Client: My target is a bacterial 4,5-dioxygenase, with this sequence: MPSSPLPKRPTNDYDQYHAHVYFDADSVELASSICHQAGELFDIQVGRVHQKLVGPHPRWSCQLSFSKDQFDRLIPWLEENRNDLTVFVHALTGDDLADHTTHASWLGESVPLNLTVFGIEGAVAEEKVSS

The starting design is a 94-residue minibinder: QSLREQLEDLAARAAALFPKGAAGVLRNFREFIEAIFGGKPARQLAAALYKLEMSLDEEAAKELARILRNNFDELRRRLGDRSLEIIRNFIEAV

Predicted structure:
Amino acid sequence: MPSSPLPKRPTNDYDQYHAHVYFDADSVELASSICHQAGELFDIQVGRVHQKLVGPHPRWSCQLSFSKDQFDRLIPWLEENRNDLTVFVHALTGDDLADHTTHASWLGESVPLNLTVFGIEGAVAEEKVSS
Amino acid sequence: QSLREQLEDLAARAAALFPKGAAGVLRNFREFIEAIFGGKPARQLAAALYKLEMSLDEEAAKELARILRNNFDELRRRLGDRSLEIIRNFIEAV
């Protein structure tokens, strides 16, 4: 491995992105404020403030949808304004597993995703396909 | 109105709320519809449903859950057990 295994910083290598601001019951108001400010400042779509687990996300989350044209302003802004909240950033390329693994980056402390929705067996359940 | 038609109608209404994102919303609905009617594996249904849930506002998500609930007998006849469980869990969570 390279000498630094630190989480990969976001680079603007793709055309379309999501960022997910993670939060819990104690930080829901902060997360909502961050996401709605980003929506107004950068003219980006703000998703629902999910107070439940959805998809691969191991924490409650709110999604920001944006393009490469907003990336270079939005990402530094999120780094400055997220406080101690984790932000998961990933590309949209059509390959869902790659988008959430090799095409993804973290602001703040990373957390393990639940990748079973993409067909990767997690620690808890063996995948079984029925037709 | 068939289940497919109800889903396509919701897709059009949801996409109209997001002019800049309409293509993405419609793509996510198309993937979901094809997962149901095209016999896709349960994991593809789960991924399609996740992307769709993240695309929809609260009202549209509730409408989707209502449509799926009202057509659950057709879903039961058409889908395998794992896919059916994924649908049921979504309905209950909304």

Where does it sit?

Consultant: Mostly against target loops, through its third helix. Binder Y50 lies on target G55, P56 and H57, binder M54 on target H50, V54 and Q63, and binder A47 on target F118. Salt bridges join binder K20 and K51 to target D43 and D96 respectively, binder E53 to target R48 and K52, and binder E58 to target R48. All the structures and binding outcomes here are computed, and none is measured.

Client: Take the best design so far as the baseline. Does the variant with M54H and D81H gain or lose affinity?

Consultant: It loses predicted affinity, so the baseline stays. Binder M54 normally rests on target H50, V54 and Q63, while binder D81 has no lasting contact. The variant cannot be placed reliably. A polar ring may suit that patch less than flexible methionine, but either swap could be responsible.

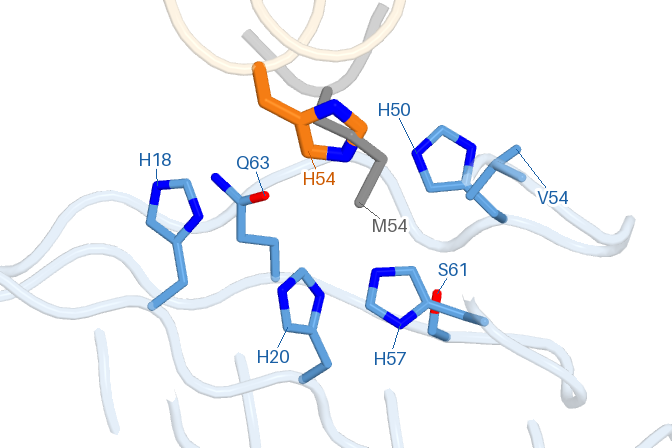
M54H is shown with the old side chain in gray, the new one in orange, and target residues including H50, V54 and Q63 in blue. Dashes in these pictures mark polar contacts in a single prediction; the description keeps to bonds found in a majority of the models.

Client: With Y50H and E58N, is binding tightened or loosened?

Consultant: Greatly loosened, by the look of the prediction. The binder's tyrosine covers the target's G55 to H57 loop and hydrogen-bonds to H57, and its glutamate pairs with target R48. With a smaller ring and that charge gone, no convincing pose emerges, though the two effects cannot be separated.

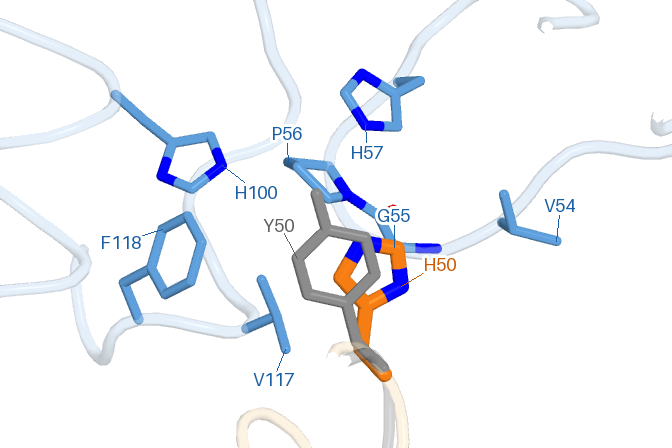
Y50H is laid onto the earlier pose, beside target G55, P56 and H57.

Client: Does F18Q leave affinity intact?

Consultant: No, predicted affinity drops sharply, and the binder's placement becomes uncertain. Binder F18, in a loop, only grazes target Q45, which hardly explains so large a loss. Perhaps the hydrophobic ring also holds its own loop in shape.

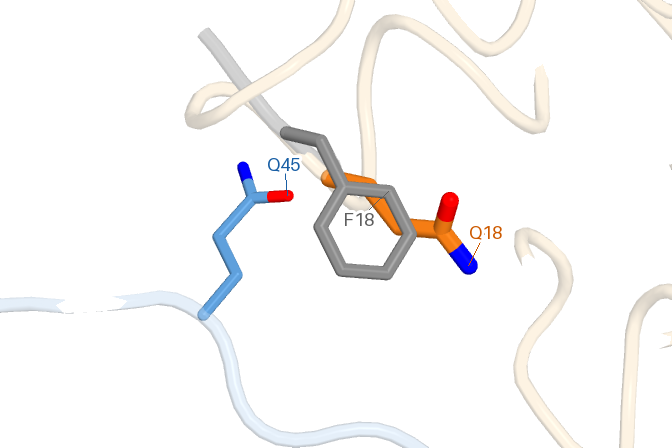
F18Q is laid onto the earlier pose, beside target Q45.

Client: For K20E with G21N, which way does binding move?

Consultant: Downward: modelled binding deteriorates, with no dependable pose. In the baseline, binder K20 pairs with target D43, and its loop neighbour G21 brushes target Q45. Glutamate would put like charges together, and asparagine may restrict the loop, so both are plausible causes.

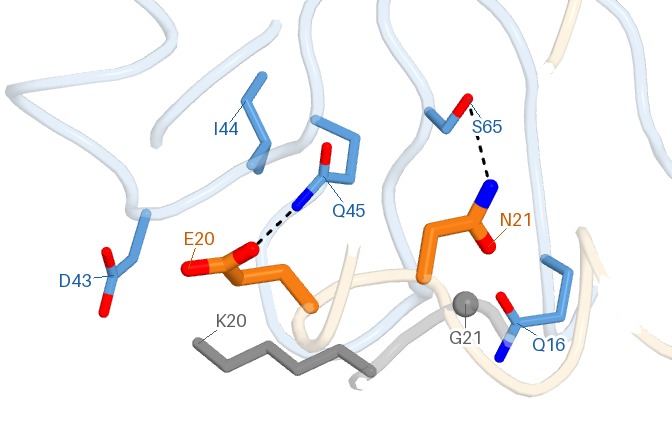
K20E and G21N are shown near target D43, I44 and Q45.

Client: Is G24E a favourable swap?

Consultant: Yes, strongly favourable in the prediction, and it becomes the baseline. Glycine at this spot in the binder's second helix has no steady partner, whereas glutamate reaches H18 on a target strand, packing against it and forming a hydrogen bond. The pose shifts too, bringing binder Y50 onto target V54 and binder E31 near the like-charged target D96. The new anchor seems to outweigh any repulsion.

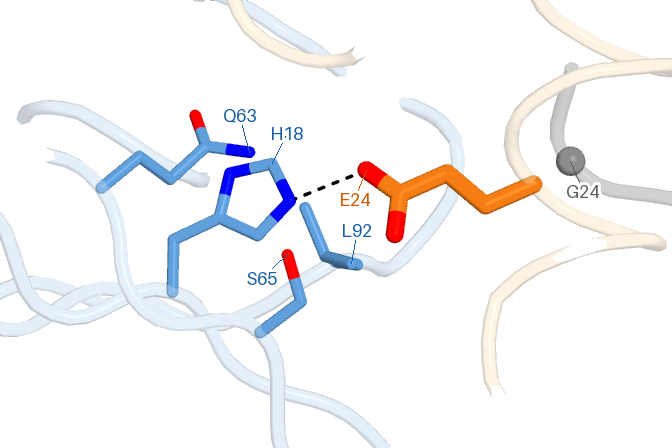
G24E is shown with target H18, Q63, S65 and L92.

Client: On this baseline, does F18Q gain or lose affinity?

Consultant: It loses a great deal of computed affinity. Binder F18 now rests against target Q45, and glutamine again leaves no trustworthy pose. The added anchor apparently cannot make up for the missing ring.

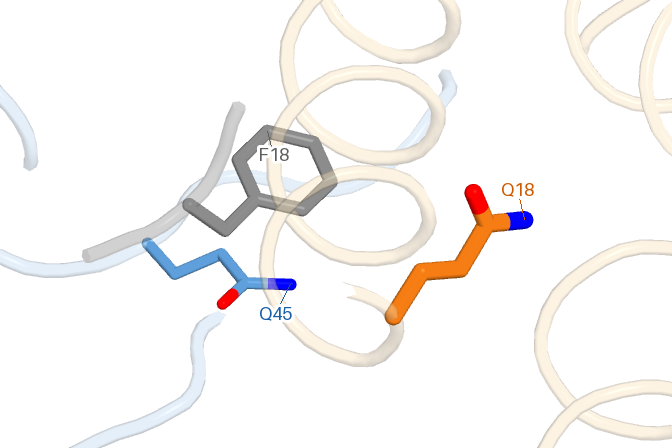
F18Q is overlaid on the preceding design's pose, next to target Q45.

Client: Does P41S tighten or loosen binding?

Consultant: It tightens predicted binding and is carried forward. Neither proline nor serine in this binder loop keeps any contact with the target, so the contacts don't explain the gain.

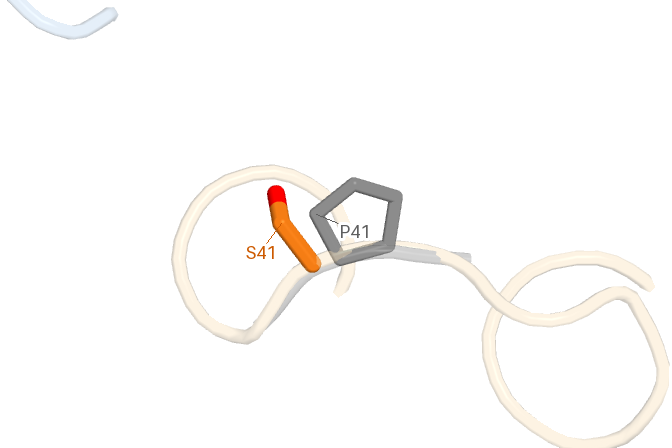
P41S is shown with no target residue close enough to draw.

Client: Is affinity intact with F18Q and N89R together?

Consultant: No, it is expected to drop. The binder's packing on target Q45 dwindles to a light touch with glutamine, and binder Y50 loses a hydrogen bond to target H100. Binder position 89, in the fifth helix, has no steady contact either way. The loss is milder than with F18Q alone, but the baseline differs too, so arginine cannot take the credit.

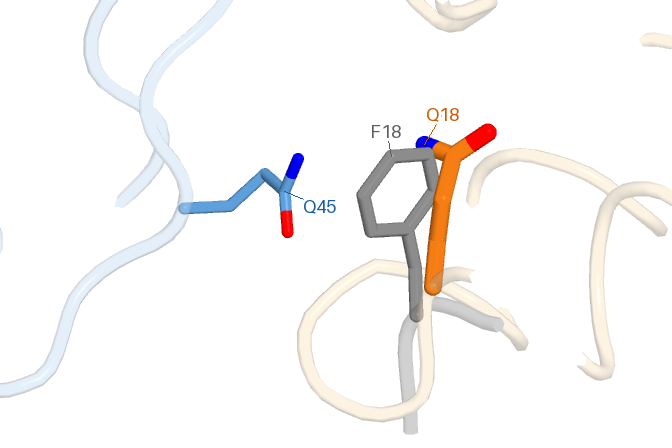
F18Q is shown beside target Q45.

Client: In which direction do G21T and M54Y take binding?

Consultant: Downward, in the prediction. Threonine trades the binder's backbone hydrogen bond to target Q45 for packing. Tyrosine keeps methionine's partners, adds target H20 and H57, and hydrogen-bonds to target S61 and the V54 backbone. However, binder Y50 loses its hold on target V54 and its hydrogen bond to target H57, and binder A47 leaves target F118. The extra bulk may gain contacts at its neighbours' expense.

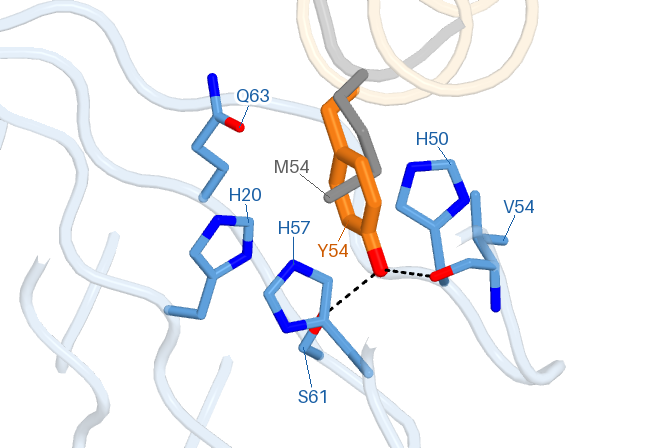
M54Y is shown among target H20, H50, V54, H57, S61 and Q63.

Client: Is E53Y with A93K a favourable change?

Consultant: No, it is computed to be unfavourable. Tyrosine packs against and hydrogen-bonds to target R48, but forfeits glutamate's salt bridges with target R48 and K52. At binder position 93, packing on target K52 gives way to a backbone hydrogen bond. Removing an acid and adding a base probably suits this positive patch poorly.

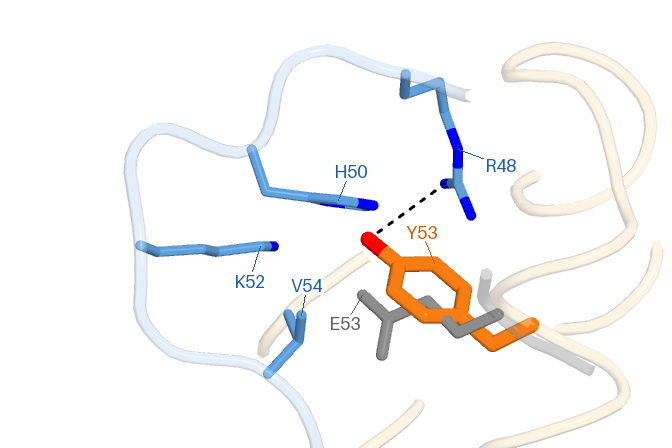
E53Y is shown with target R48, H50, K52 and V54.

Client: Does the E58W variant gain or lose affinity?

Consultant: It loses predicted affinity. Binder E58, in the fourth helix, only skims target R48 in this baseline, while tryptophan lies against it. That added contact doesn't explain the loss, though the large ring may be awkward to accommodate.

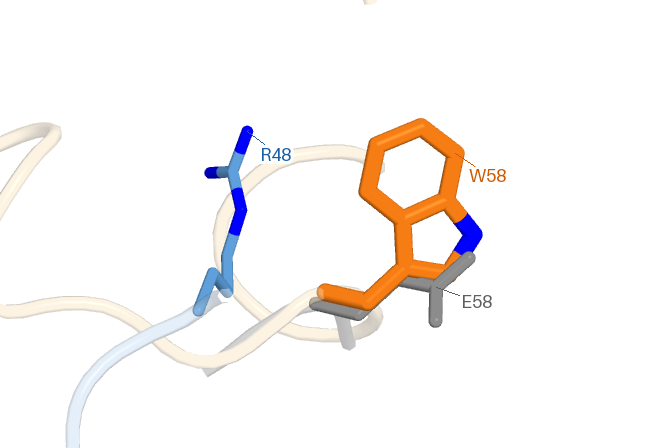
E58W is shown beside target R48.

Client: With D57G and A93S, is binding tighter or looser?

Consultant: Tighter, as modelled, and both swaps join the baseline. Serine keeps alanine's packing on target K52 and adds a hydrogen bond to it, as a small hydroxyl side chain can. Binder loop position 57 just brushes target R48 before and after. The new bond is the visible difference, but glycine's flexibility could also contribute.

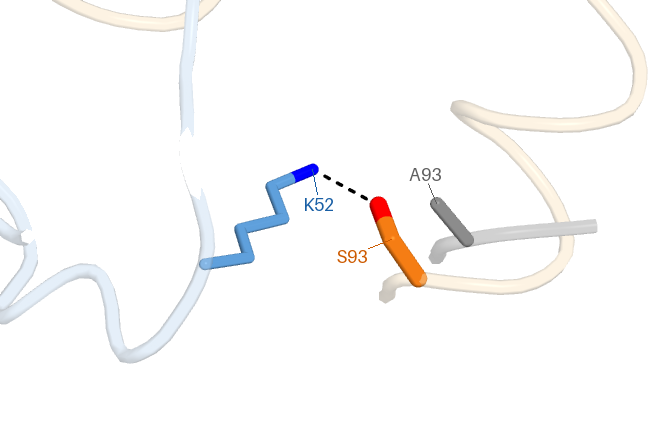
A93S is shown beside target K52.

Client: Do G57Y and A61R leave affinity intact?

Consultant: No, predicted affinity falls steeply. Binder A61 sits against target R48, so arginine there puts two positive charges together, while tyrosine loses glycine's faint contact with R48. Binder E53 also loses its salt bridge to target K52, and binder Y50 its hydrogen bond to target H100. Repulsion or a strained loop could be at work, despite a new salt bridge from binder R43 to target E121.

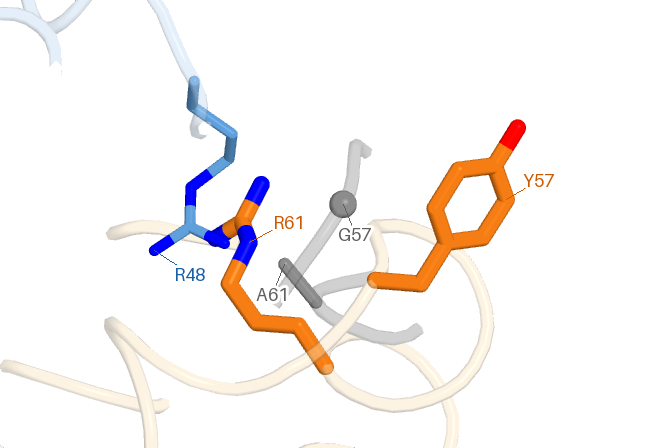
A61R and G57Y are shown with target R48.

Client: For F18Y with L56W, what is the direction of any change?

Consultant: Downward: computed binding weakens. Tyrosine only grazes target Q45, where phenylalanine packs. Tryptophan, in another binder loop, brushes target G47 and R48, little more than leucine's touch on R48. Even an added hydroxyl may be unwelcome at binder position 18, though this pair doesn't isolate it.

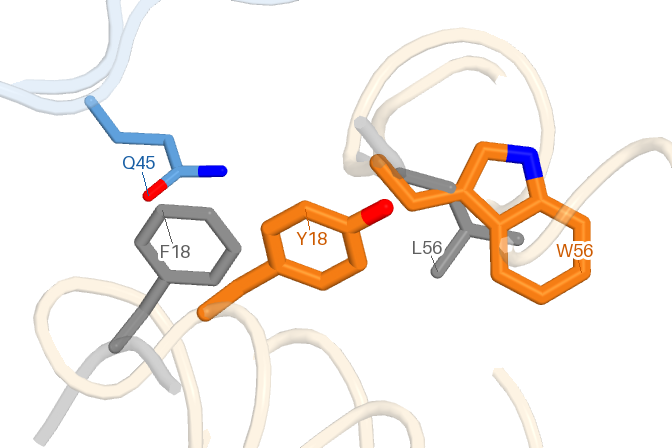
L56W and F18Y are shown with target Q45.

Client: Is E53D favourable for binding?

Consultant: It is about neutral in the prediction, so the baseline keeps E53. The shorter aspartate gives up target K52 and H50, but retains the salt bridge with target R48 and adds a backbone hydrogen bond to it. Binder L56 and E58 also engage R48 more closely, which may compensate.

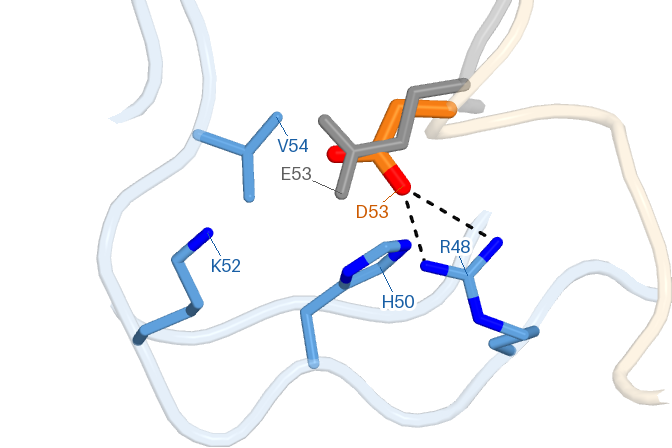
E53D is shown with target R48, H50, K52 and V54.

Client: Does the variant with K20R and V94Q gain or lose affinity?

Consultant: It gains predicted affinity and becomes the baseline. Arginine keeps the salt bridge with target D43 and also lies along target D43, I44 and Q45. At the binder's end, glutamine hydrogen-bonds to target R48, which valine scarcely reaches. Binder E24 adds a hydrogen bond to target S65, although a few contacts elsewhere lapse. Either swap, or both, may supply the gain.

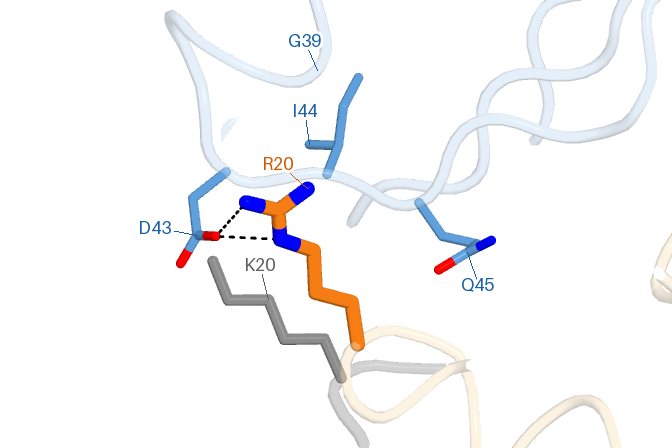
K20R is shown near target D43, I44 and Q45, with the old binder laid onto the new pose.

Client: With A47L and E53R, is binding tightened or loosened?

Consultant: Loosened, going by the model. Leucine extends alanine's contact with target F118 to target D96 and V117, but arginine replaces a salt bridge to target K52 with a like charge beside it. Binder R20 also slips off target I44 and Q45. The charge reversal is the likelier cause, though it isn't tested alone.

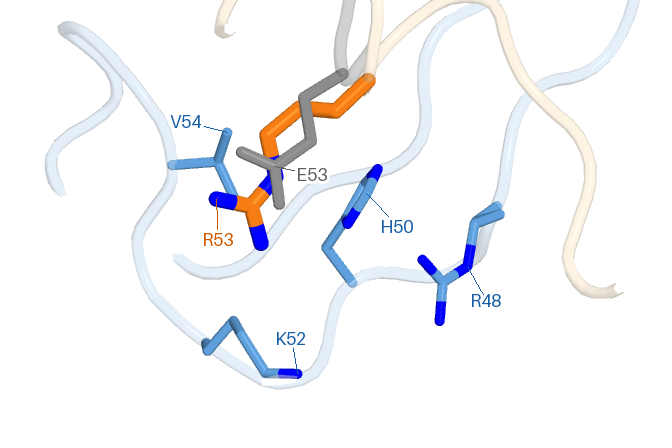
E53R is shown with target R48, H50, K52 and V54.

Client: Does E58I leave affinity intact?

Consultant: Yes, predicted affinity is about the same, and the baseline stands. Isoleucine packs against target R48 where glutamate only skims it, while binder R20 loses its packing on target Q45. The charge at binder position 58 thus looks dispensable, which suggests that tryptophan's trouble is size or shape.

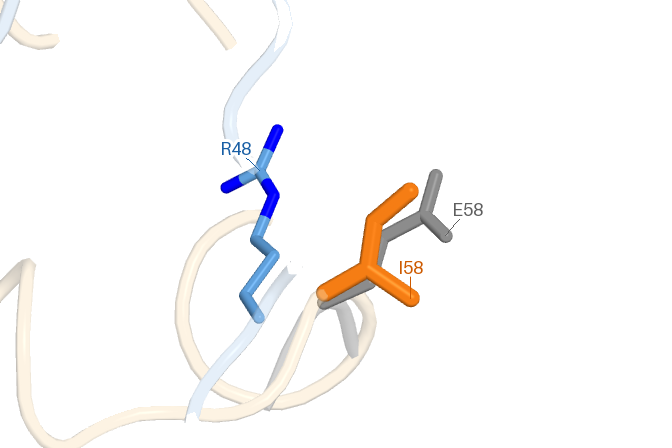
E58I is shown beside target R48.

Client: Which design is best overall?

Consultant: The one carrying K20R, G24E, P41S, D57G, A93S and V94Q. It is predicted to bind far better than the start, with a confidently modelled interface. Its sequence is: QSLREQLEDLAARAAALFPRGAAEVLRNFREFIEAIFGGKSARQLAAALYKLEMSLGEEAAKELARILRNNFDELRRRLGDRSLEIIRNFIESQ

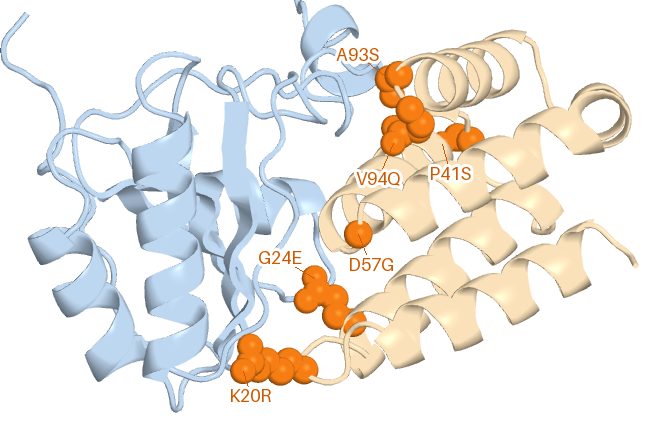
The whole final complex is shown with the target pale blue, the binder pale orange, and side chains that differ from the start as orange spheres.

Client: What does this target want from a binder?

Consultant: The predictions favour glutamate at binder position 24, reaching target H18 and S65, and phenylalanine at 18, against target Q45. Those have the strongest support from single swaps. In the centre they favour keeping binder Y50 on the target loop around P56 and binder M54 against target H50, V54 and Q63, though that evidence comes from paired swaps.

Around the centre, they favour complementary partners: a base at binder position 20 for target D43, an acid of either length at 53 for the target's R48 and K52 patch, and neutral hydrogen-bonding side chains at 93 and 94 for that same patch. Serine at binder position 41 helps without a steady contact.

They argue against replacing binder F18, placing positive charge near target R48 or K52, and putting large rings at binder positions 53, 54 or 56 to 58. Several such variants make new contacts and are still predicted to bind more weakly.